The starting design was a 126-residue nanobody (VHH) modelled against an RND efflux pump membrane fusion protein barrel-sandwich domain-containing protein from Flavobacterium sp. The target sequence may represent one domain of that protein.

Target: MKNGTVSLPKAAVLSDETQEHLWIMKMTDKETAVKVPIKTGLESLGMIEILSPMLSPDDLILETGNYGLPDTAKVVIQK

Starting design: QVQLVESGGGLVQAGGSLRLSCAASGRTFSTYTMGWFRQAQGKEREFVATITGPGGSTYYTNSVKGRFTISRDDATNTVYLQMNSLKPEDTAIYYCAAAVFWRGGGLKESEEYAYWGQGTQVTVSS

The two are predicted to dock like this:
């Protein structure tokens, strides 16, 4: 794993049918996730290295319920 | 989607130990970040410990570091909280929780967790 890169769980990484376009859904506020196109590196132990863009360790990424969302999606957690 | 059931609570003297269990059902357990929270009477629910899904990184609130250990067994879909050197201040209802989010430093806020168990009472007498 390269120093300074963030790895994400495999379930957080989405792809099209050709697997040529990869993305994640990143929270931008309490209720909103946006599609972020990514490039990946090594996969190990259920984690995938994110080579671009540079993610912050504090970024909050959808791991479940992330399929089929629009490019900007409202995400609500029922209490 | 995900159902969580805590067990292992009870009454114990100060200095004693308990092991809490949280059995998860439903979806693949190994991908969820899991957490333990506690709520003493008259207080806000507070973060105790969290363990990420892949990689199994753990994080603790300061007052339990060195005494409590969170672990997971993905083969049995169970999260544990081993509580040693218990103090009367640890008396609370302990809740297991599961998140739909992932963050590299773990999830320490209750609002970040989507699924919650019913809780198990831990009482530490002096």
């Amino acid at each position: 794993m390269k120093n300074g890169t963030v790895s994400l769980p495999k379930a957080a990484v989405l792809s099209d049918e050709t697997q040529e376009h990869l993305w994640i859904m990143k929270m931008t506020d309490k209720e909103t996730a946006v599609k972020v196109p990514i490039k990946t590196g090594l996969e190990s132990l259920g984690m995938i290295e994110i080579l671009s863009p540079m993610l912050s360790p504090d970024d909050l990424i959808l791991e479940t319920g992330n399929y089929g969302l629009p490019d900007t999606a409202k995400v609500v957690i029922q209490k | 989607q995900v159902q969580l059931v805590e067990s292992g609570g009870g009454l114990v003297q100060a200095g004693g130990s308990l092991r809490l269990s949280c059995a998860a059902s439903g979806r693949t357990f190994s991908t969820y970040t899991m957490g333990w929270f506690r709520q003493a009477q008259g207080k806000e629910r507070e973060f105790v410990a969290t363990i990420t899904g892949p990689g199994g990184s753990t994080y603790y609130t300061n007052s339990v570091k060195g005494r409590f250990t969170i672990s997971r067994d993905d083969a049995t879909n169970t999260v544990y909280l081993q509580m040693n050197s218990l103090k009367p201040e640890d008396t609370a209802i302990y809740y297991c929780a599961a998140a739909v989010f992932w963050r590299g430093g773990g999830l320490k806020e209750s609002e970040e967790y989507a699924y919650w168990g019913q809780g198990t009472q831990v009482t530490v007498s002096s």

Every structure and every change in binding described here was computed, not measured. Residues are numbered sequentially along each chain, without an antibody numbering scheme.

The binder sat mainly on its CDR3 loop, whose backbone formed hydrogen bonds to the target's backbone: V100 to target E63 and T64, W102 to target I61, and G104 to target P57. Among the binder's side chains, F101 lay on a hydrophobic patch of target M27, L60, L62 and I77, while W102 covered target L8, P9, M47 and E63. R103 rested against target D58 and L60 and hydrogen-bonded to the D58 backbone. Outside this loop, Y32 in CDR1 met target T64, and P54 in CDR2 met target P9 and M47. This design served as the current lead at the outset.

Swapping in G104R+Y113E was predicted to leave the nanobody a far weaker binder of the target. Both positions lie in CDR3, where G104 had bonded to target P57 and Y113 had only grazed target I77. The variant could not be placed reliably, so its new contacts are unknown. A long arginine may have crowded the loop where it approached the target, although the added charge at binder position 113 could also have contributed.

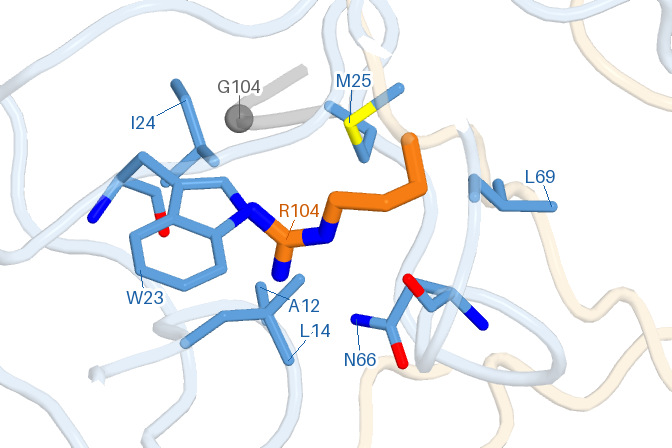
G104R is shown with target A12, L14, W23 and N66, with the old side chain in gray, the new one in orange and target residues in blue. Throughout, dashed lines are the polar contacts of just the one model drawn; the text goes by what most predictions agree on, which may be fewer bonds.

F101Y+G104V seemed to diminish predicted affinity sharply, and no dependable pose emerged. Tyrosine added a polar hydroxyl to the ring that had faced target M27, L60, L62 and I77. Valine put a branched side chain beside the backbone bond to target P57. Either could have unsettled CDR3.

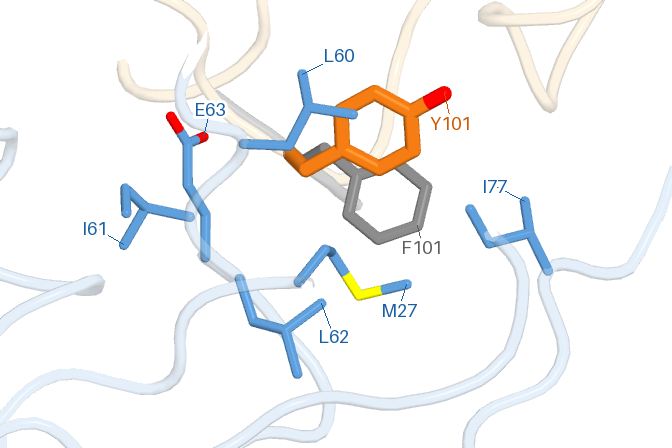
F101Y is shown among target M27, L60, L62 and I77.

For R103L+A114E, the prediction was a probable large impairment of binding. Leucine cannot make the side-chain hydrogen bond that R103 had given to the backbone of target D58, and glutamate placed a charge where A114 in CDR3 had brushed target I77 and Q78. Loss of the hydrogen bond is a plausible cause, but there was no trustworthy pose to check it against.

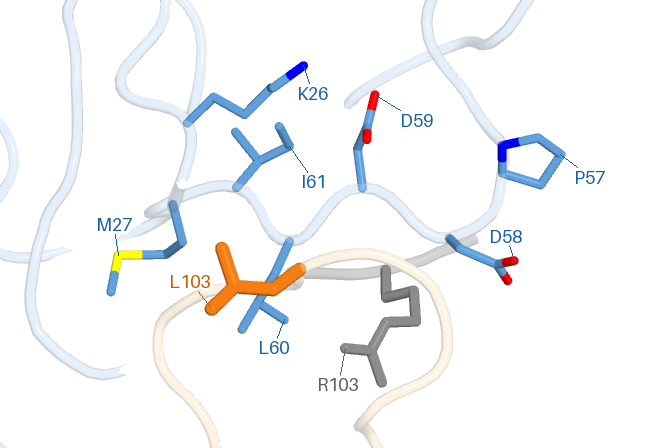
R103L is shown beside target P57, D58, D59 and L60.

Put simply, P54V made the modelled binder stick to the target more tightly. Valine kept proline's contacts with target P9 and M47 and also reached target G46, while binder F101 picked up target V75. As this was the only swap, the gain belongs to it, probably because the branched hydrophobic side chain fitted this edge of the site more fully. The design became the current lead.

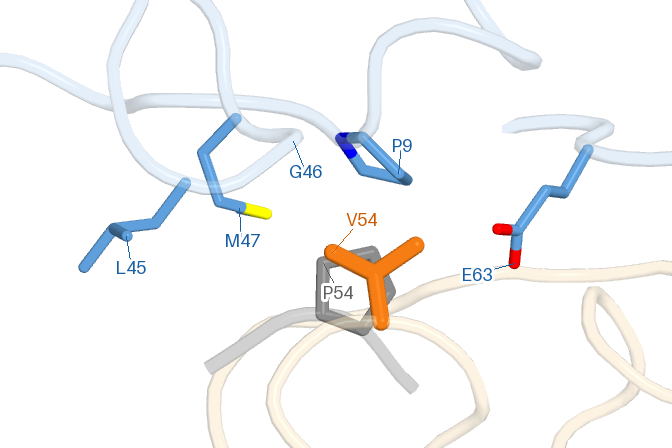
P54V is shown with target P9, L45, G46 and M47.

The G104T+Y113R variant showed greatly reduced binding in the prediction. With no reliable pose, neither the bond from G104 to target P57 nor the light contact between Y113 and target I77 could be confirmed. Threonine branches close to the backbone, as valine does, which suggests limited room at binder position 104. The loss of Y113 remained an alternative explanation.

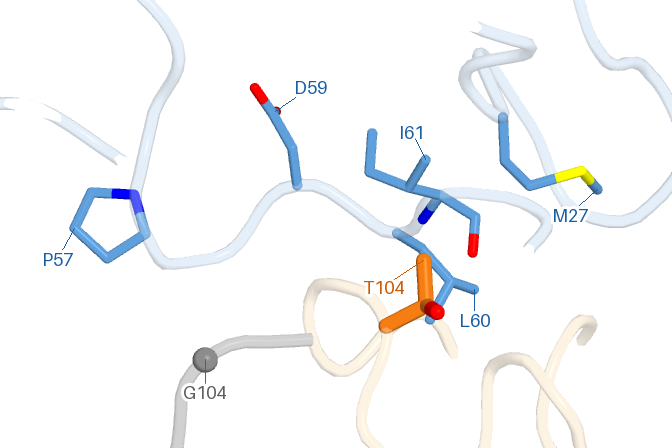
G104T is shown near target P57, D59, L60 and I61.

V54A+W102D made computed binding much weaker, and the binder had no well-defined position. V54 and W102 had both leaned on target P9 and M47. Shortening one and replacing the other with a small, charged side chain probably removed much of the hydrophobic cover from that surface.

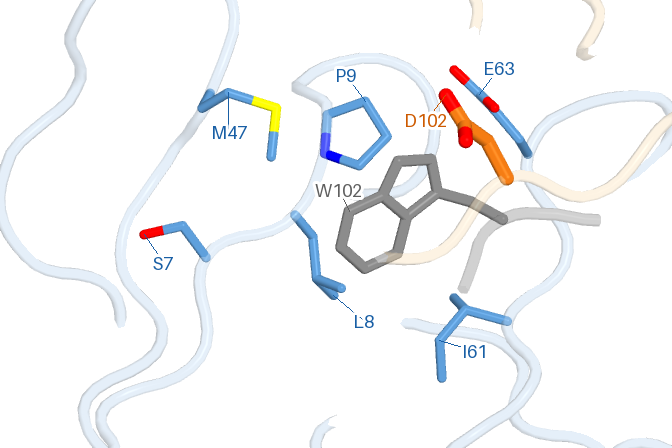
W102D is shown with target L8, P9, M47 and I61.

Swapping in W102M+R103Y was expected to leave a much weaker binder than the current lead. Methionine is hydrophobic but lacks the flat ring that had rested on target P9 and M47. Tyrosine lacks the positive charge that arginine had held near target D58. The complex was too uncertain to show which difference mattered.

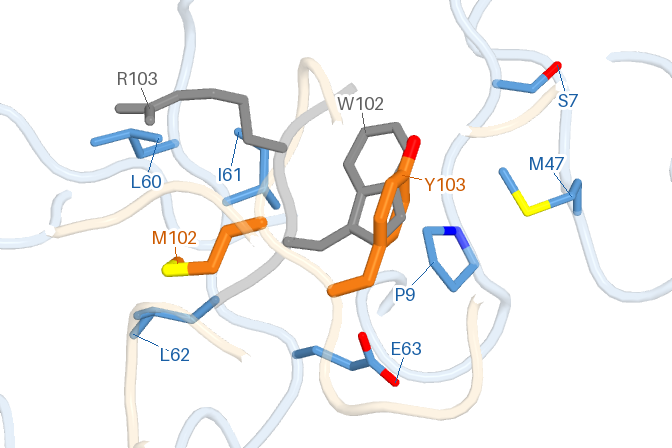
W102M+R103Y is shown with target P9, M47, L60 and I61.

F101Y+A114L seemed to diminish modelled affinity greatly. Y101 still met target M27, L60 and L62 but lost target V75 and I77, and the larger L114 now lay against that same I77. Binder T31 gained a hydrogen bond to target T64, whereas G104 lost its backbone bond to target P57. The hydroxyl may have shifted the ring on the hydrophobic patch, or L114 may have competed for space. In either case, the new contacts did not compensate.

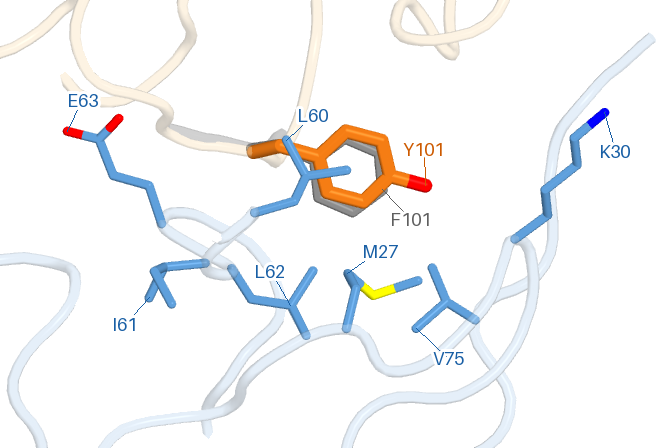
F101Y is shown with target M27, L60, L62 and V75.

For F101L+E111M, the prediction was a probable improvement in binding. L101 held target M27, L60, L62 and I77, giving up only V75. Further along CDR3, E111 had scarcely reached target I77, but M111 settled against target K30, whose long aliphatic stem can suit a methionine. Binder A114 gained a backbone hydrogen bond to target K79 and binder Y115 came to rest on that lysine, while Y32 left target T64. Broader engagement of CDR3 may explain the gain, which cannot be assigned to either swap alone. Both joined P54V in the current lead.

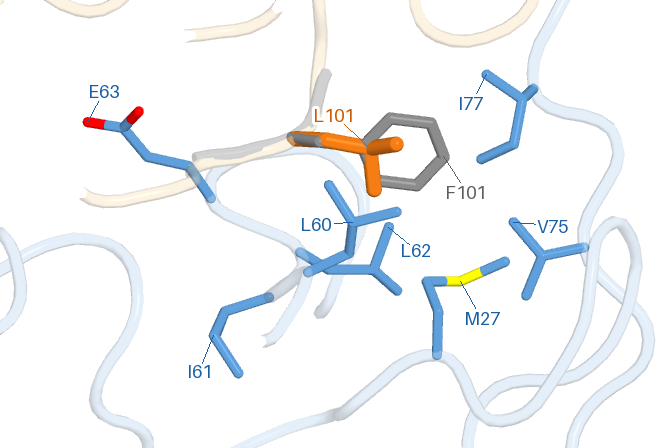
F101L is shown among target M27, L60, L62, V75 and I77.

Put simply, W102V+R103H was predicted to make the binder stick far less tightly, and it gave no credible pose. Valine offers much less surface than tryptophan to target P9 and M47, and histidine is probably too short to reproduce arginine's bond to the backbone of target D58.

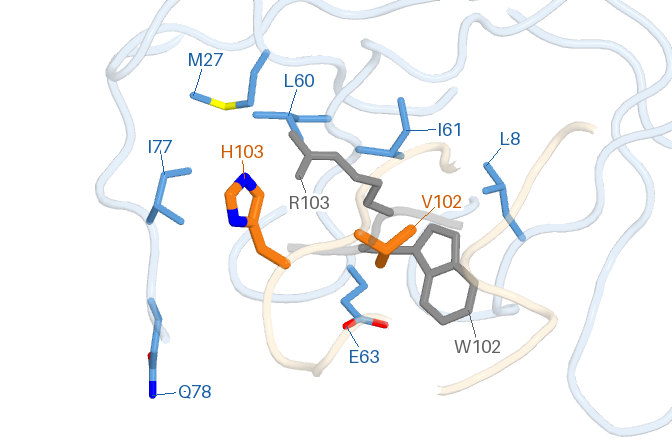
W102V+R103H is shown with target L8, M27, L60 and I61.

The G105P+M111R variant showed much poorer computed binding, and its placement was unresolved. G105 in CDR3 had skimmed target P57, and proline there would restrict the backbone and remove its amide hydrogen. Arginine brought a positive charge to the position that had rested on target K30, itself positive. Loop strain and charge repulsion are both reasonable inferences.

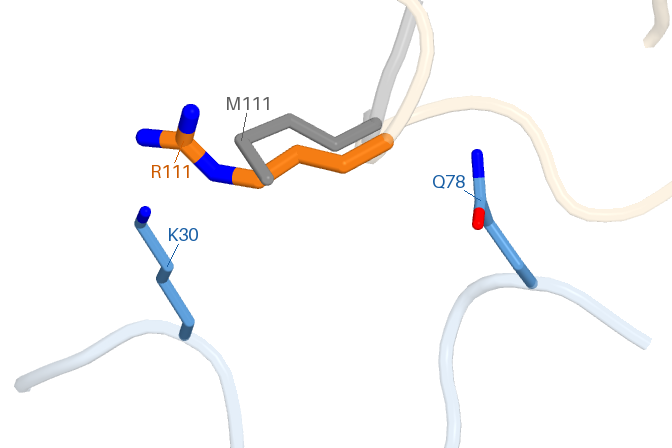
M111R is shown beside target K30 and Q78.

V100Q+W102F made predicted binding stronger. Q100 kept valine's backbone bonds to target E63 and T64, which need no particular side chain. F102 retained the backbone bond to target I61 and the packing on target P9 and M47, and it added target L8, which W102 no longer engaged in the current lead. Binder G105 also gained a backbone bond to target P57. The smaller aromatic ring may have let the loop seat more closely, although the swaps were not tested separately. Both were carried into the current lead.

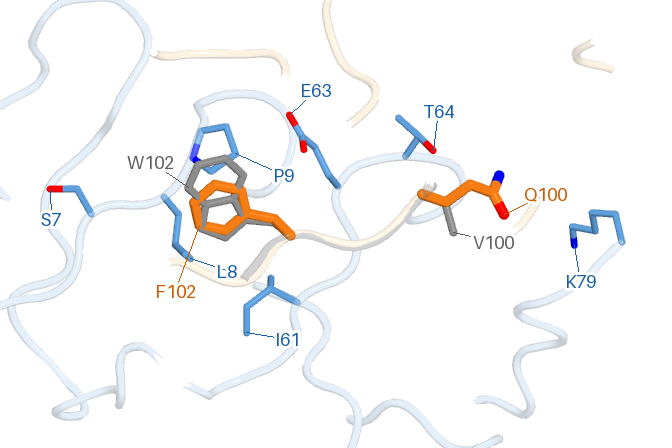
V100Q+W102F is shown with target L8, P9, I61, E63 and T64.

Swapping in F102L alone was predicted to leave a far weaker binder, with no convincing pose. The phenyl ring had covered target L8, P9 and M47, and a hydrophobic replacement was evidently not enough. Aromatic rings often stack well against proline, which could explain why tryptophan and phenylalanine served here while designs with aliphatic side chains fared badly.

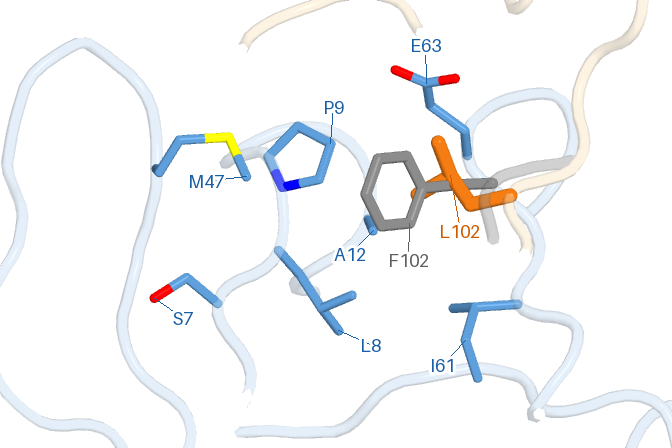
F102L is shown with target L8, P9, M47 and I61.

L101H seemed to diminish computed affinity severely. In the current lead, L101 sat on target L60, L62 and I77, whereas the histidine variant could not be positioned with confidence. This single swap suggests that the patch accepts polar groups poorly, in agreement with both designs that carried tyrosine there.

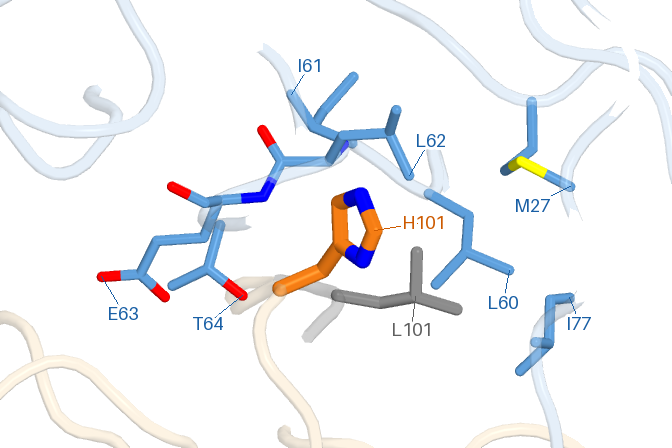
L101H is shown among target M27, L60, L62 and I77.

For T31V+Y113L, the computed result was a probable large impairment, without a settled pose. T31 in CDR1 had made only glancing contact with target E63 and T64, as had Y113 with target I77 and Q78. Such slight contacts do not explain the loss. Y113 may instead help to support the shape of CDR3.

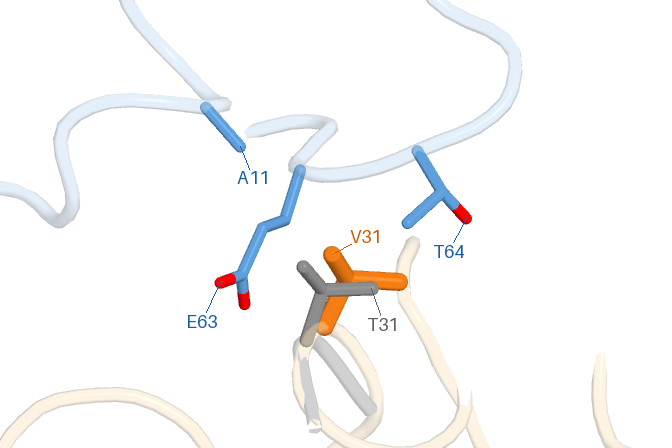
T31V is shown near target A11, E63 and T64.

Put simply, L101F+R103H made the modelled binder stick much less tightly and left its position uncertain. Phenylalanine had occupied the patch around target L60 and L62 in earlier leads, so suspicion falls more on the loss of arginine's contacts with target D58 and L60. However, the larger ring might no longer have suited the altered loop.

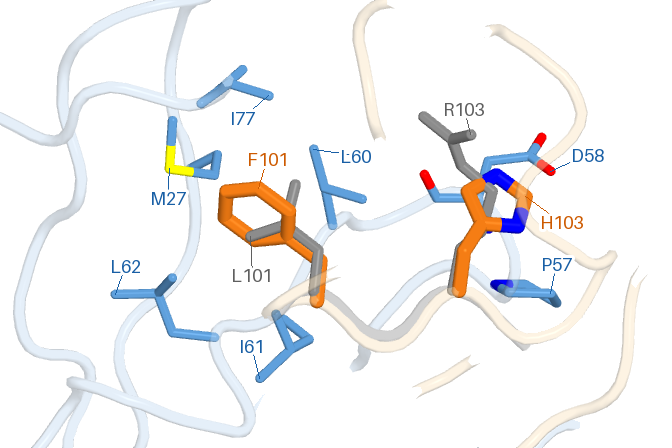
L101F+R103H is shown with target D58, L60, L62 and I77.

The F102Q+R103L variant showed greatly reduced binding in the model, and its contacts could not be assigned. Glutamine replaced the ring on target L8, P9 and M47 with a polar amide, and leucine removed the hydrogen-bond donor facing target D58. Both changes probably worked against the chemistry of their sites.

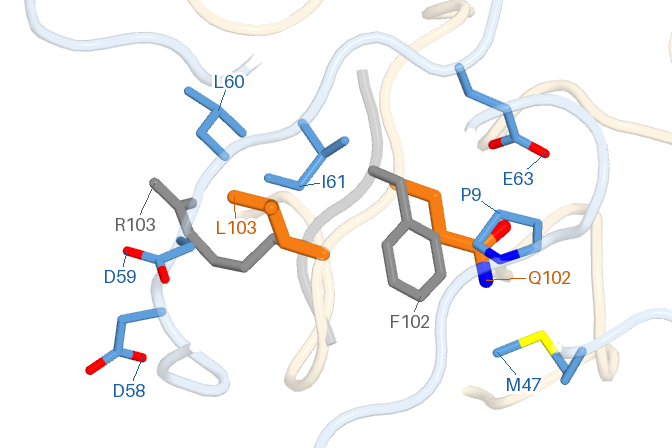
F102Q+R103L is shown with target P9, M47, D58 and L60.

S110R+Y113L made expected binding far weaker, again with no reliable complex. S110 in CDR3 had just brushed target Q78, and Y113 was similarly peripheral, so the contacts offer little explanation. Every design that replaced Y113 had fared badly, consistent with a structural role, but each had also carried another swap.

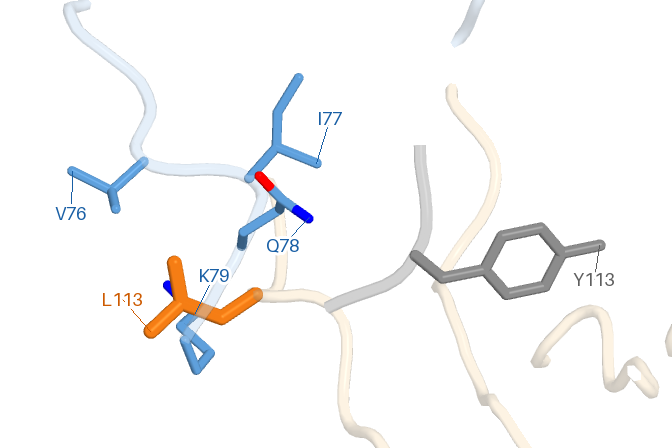
Y113L is shown beside target V76, I77, Q78 and K79.

Swapping in G104S+Y115F was predicted to leave an about equally good binder. S104 lay against target P57 in place of glycine's backbone bond, and F115 made no consistent target contact where tyrosine had rested on target K79. A small, unbranched residue therefore seemed tolerable at binder position 104, and the Y115 contact appeared dispensable in this pairing. Neither swap was carried forward.

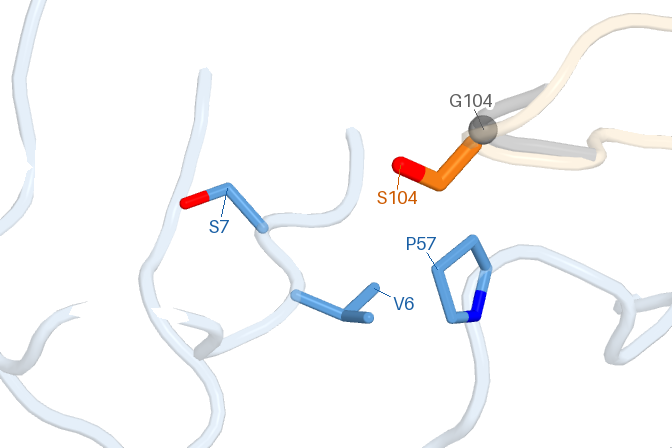
G104S is shown with target V6, S7 and P57.

The best design overall was P54V+V100Q+F101L+W102F+E111M. It was predicted to bind far better than the starting design, and its interface was modelled with confidence.

Final design: QVQLVESGGGLVQAGGSLRLSCAASGRTFSTYTMGWFRQAQGKEREFVATITGVGGSTYYTNSVKGRFTISRDDATNTVYLQMNSLKPEDTAIYYCAAAQLFRGGGLKESMEYAYWGQGTQVTVSS

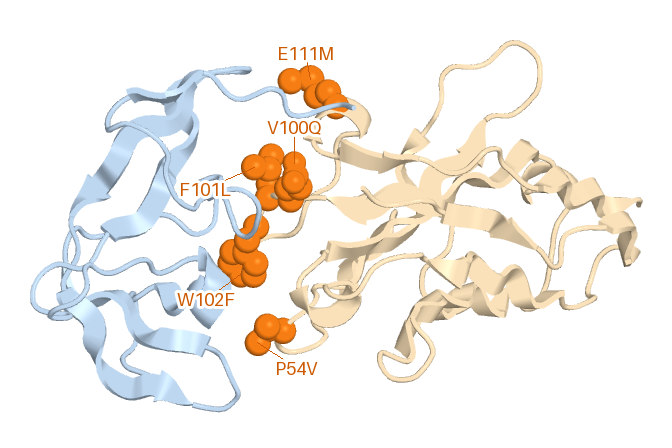
The whole final complex is shown with the target in pale blue, the binder in pale orange and the side chains that differ from the start as orange spheres.

Against this target, the predictions favor a CDR3 that pairs its backbone with target P57, I61, E63 and T64 and supplies well-fitted hydrophobic side chains. Binder position 101 did best with a nonpolar residue, leucine in the final design, on target L60, L62 and I77. Position 102 appeared to need an aromatic ring, with phenylalanine covering target L8, P9 and M47. The predictions also favor keeping R103 beside target D58 and L60, and glycine or serine at position 104, although neither position was changed alone. Around this core they favor valine at binder position 54 against target P9, G46 and M47, and they are compatible with Q100, with M111 on target K30, and with a backbone bond from A114 to target K79.

The clearest things to avoid are a polar side chain at binder position 101 and a nonaromatic one at 102. On the weaker evidence of paired swaps, the predictions also disfavor bulky or branched residues at 104, proline at 105, a positive charge facing target K30, and replacement of binder R103 or Y113.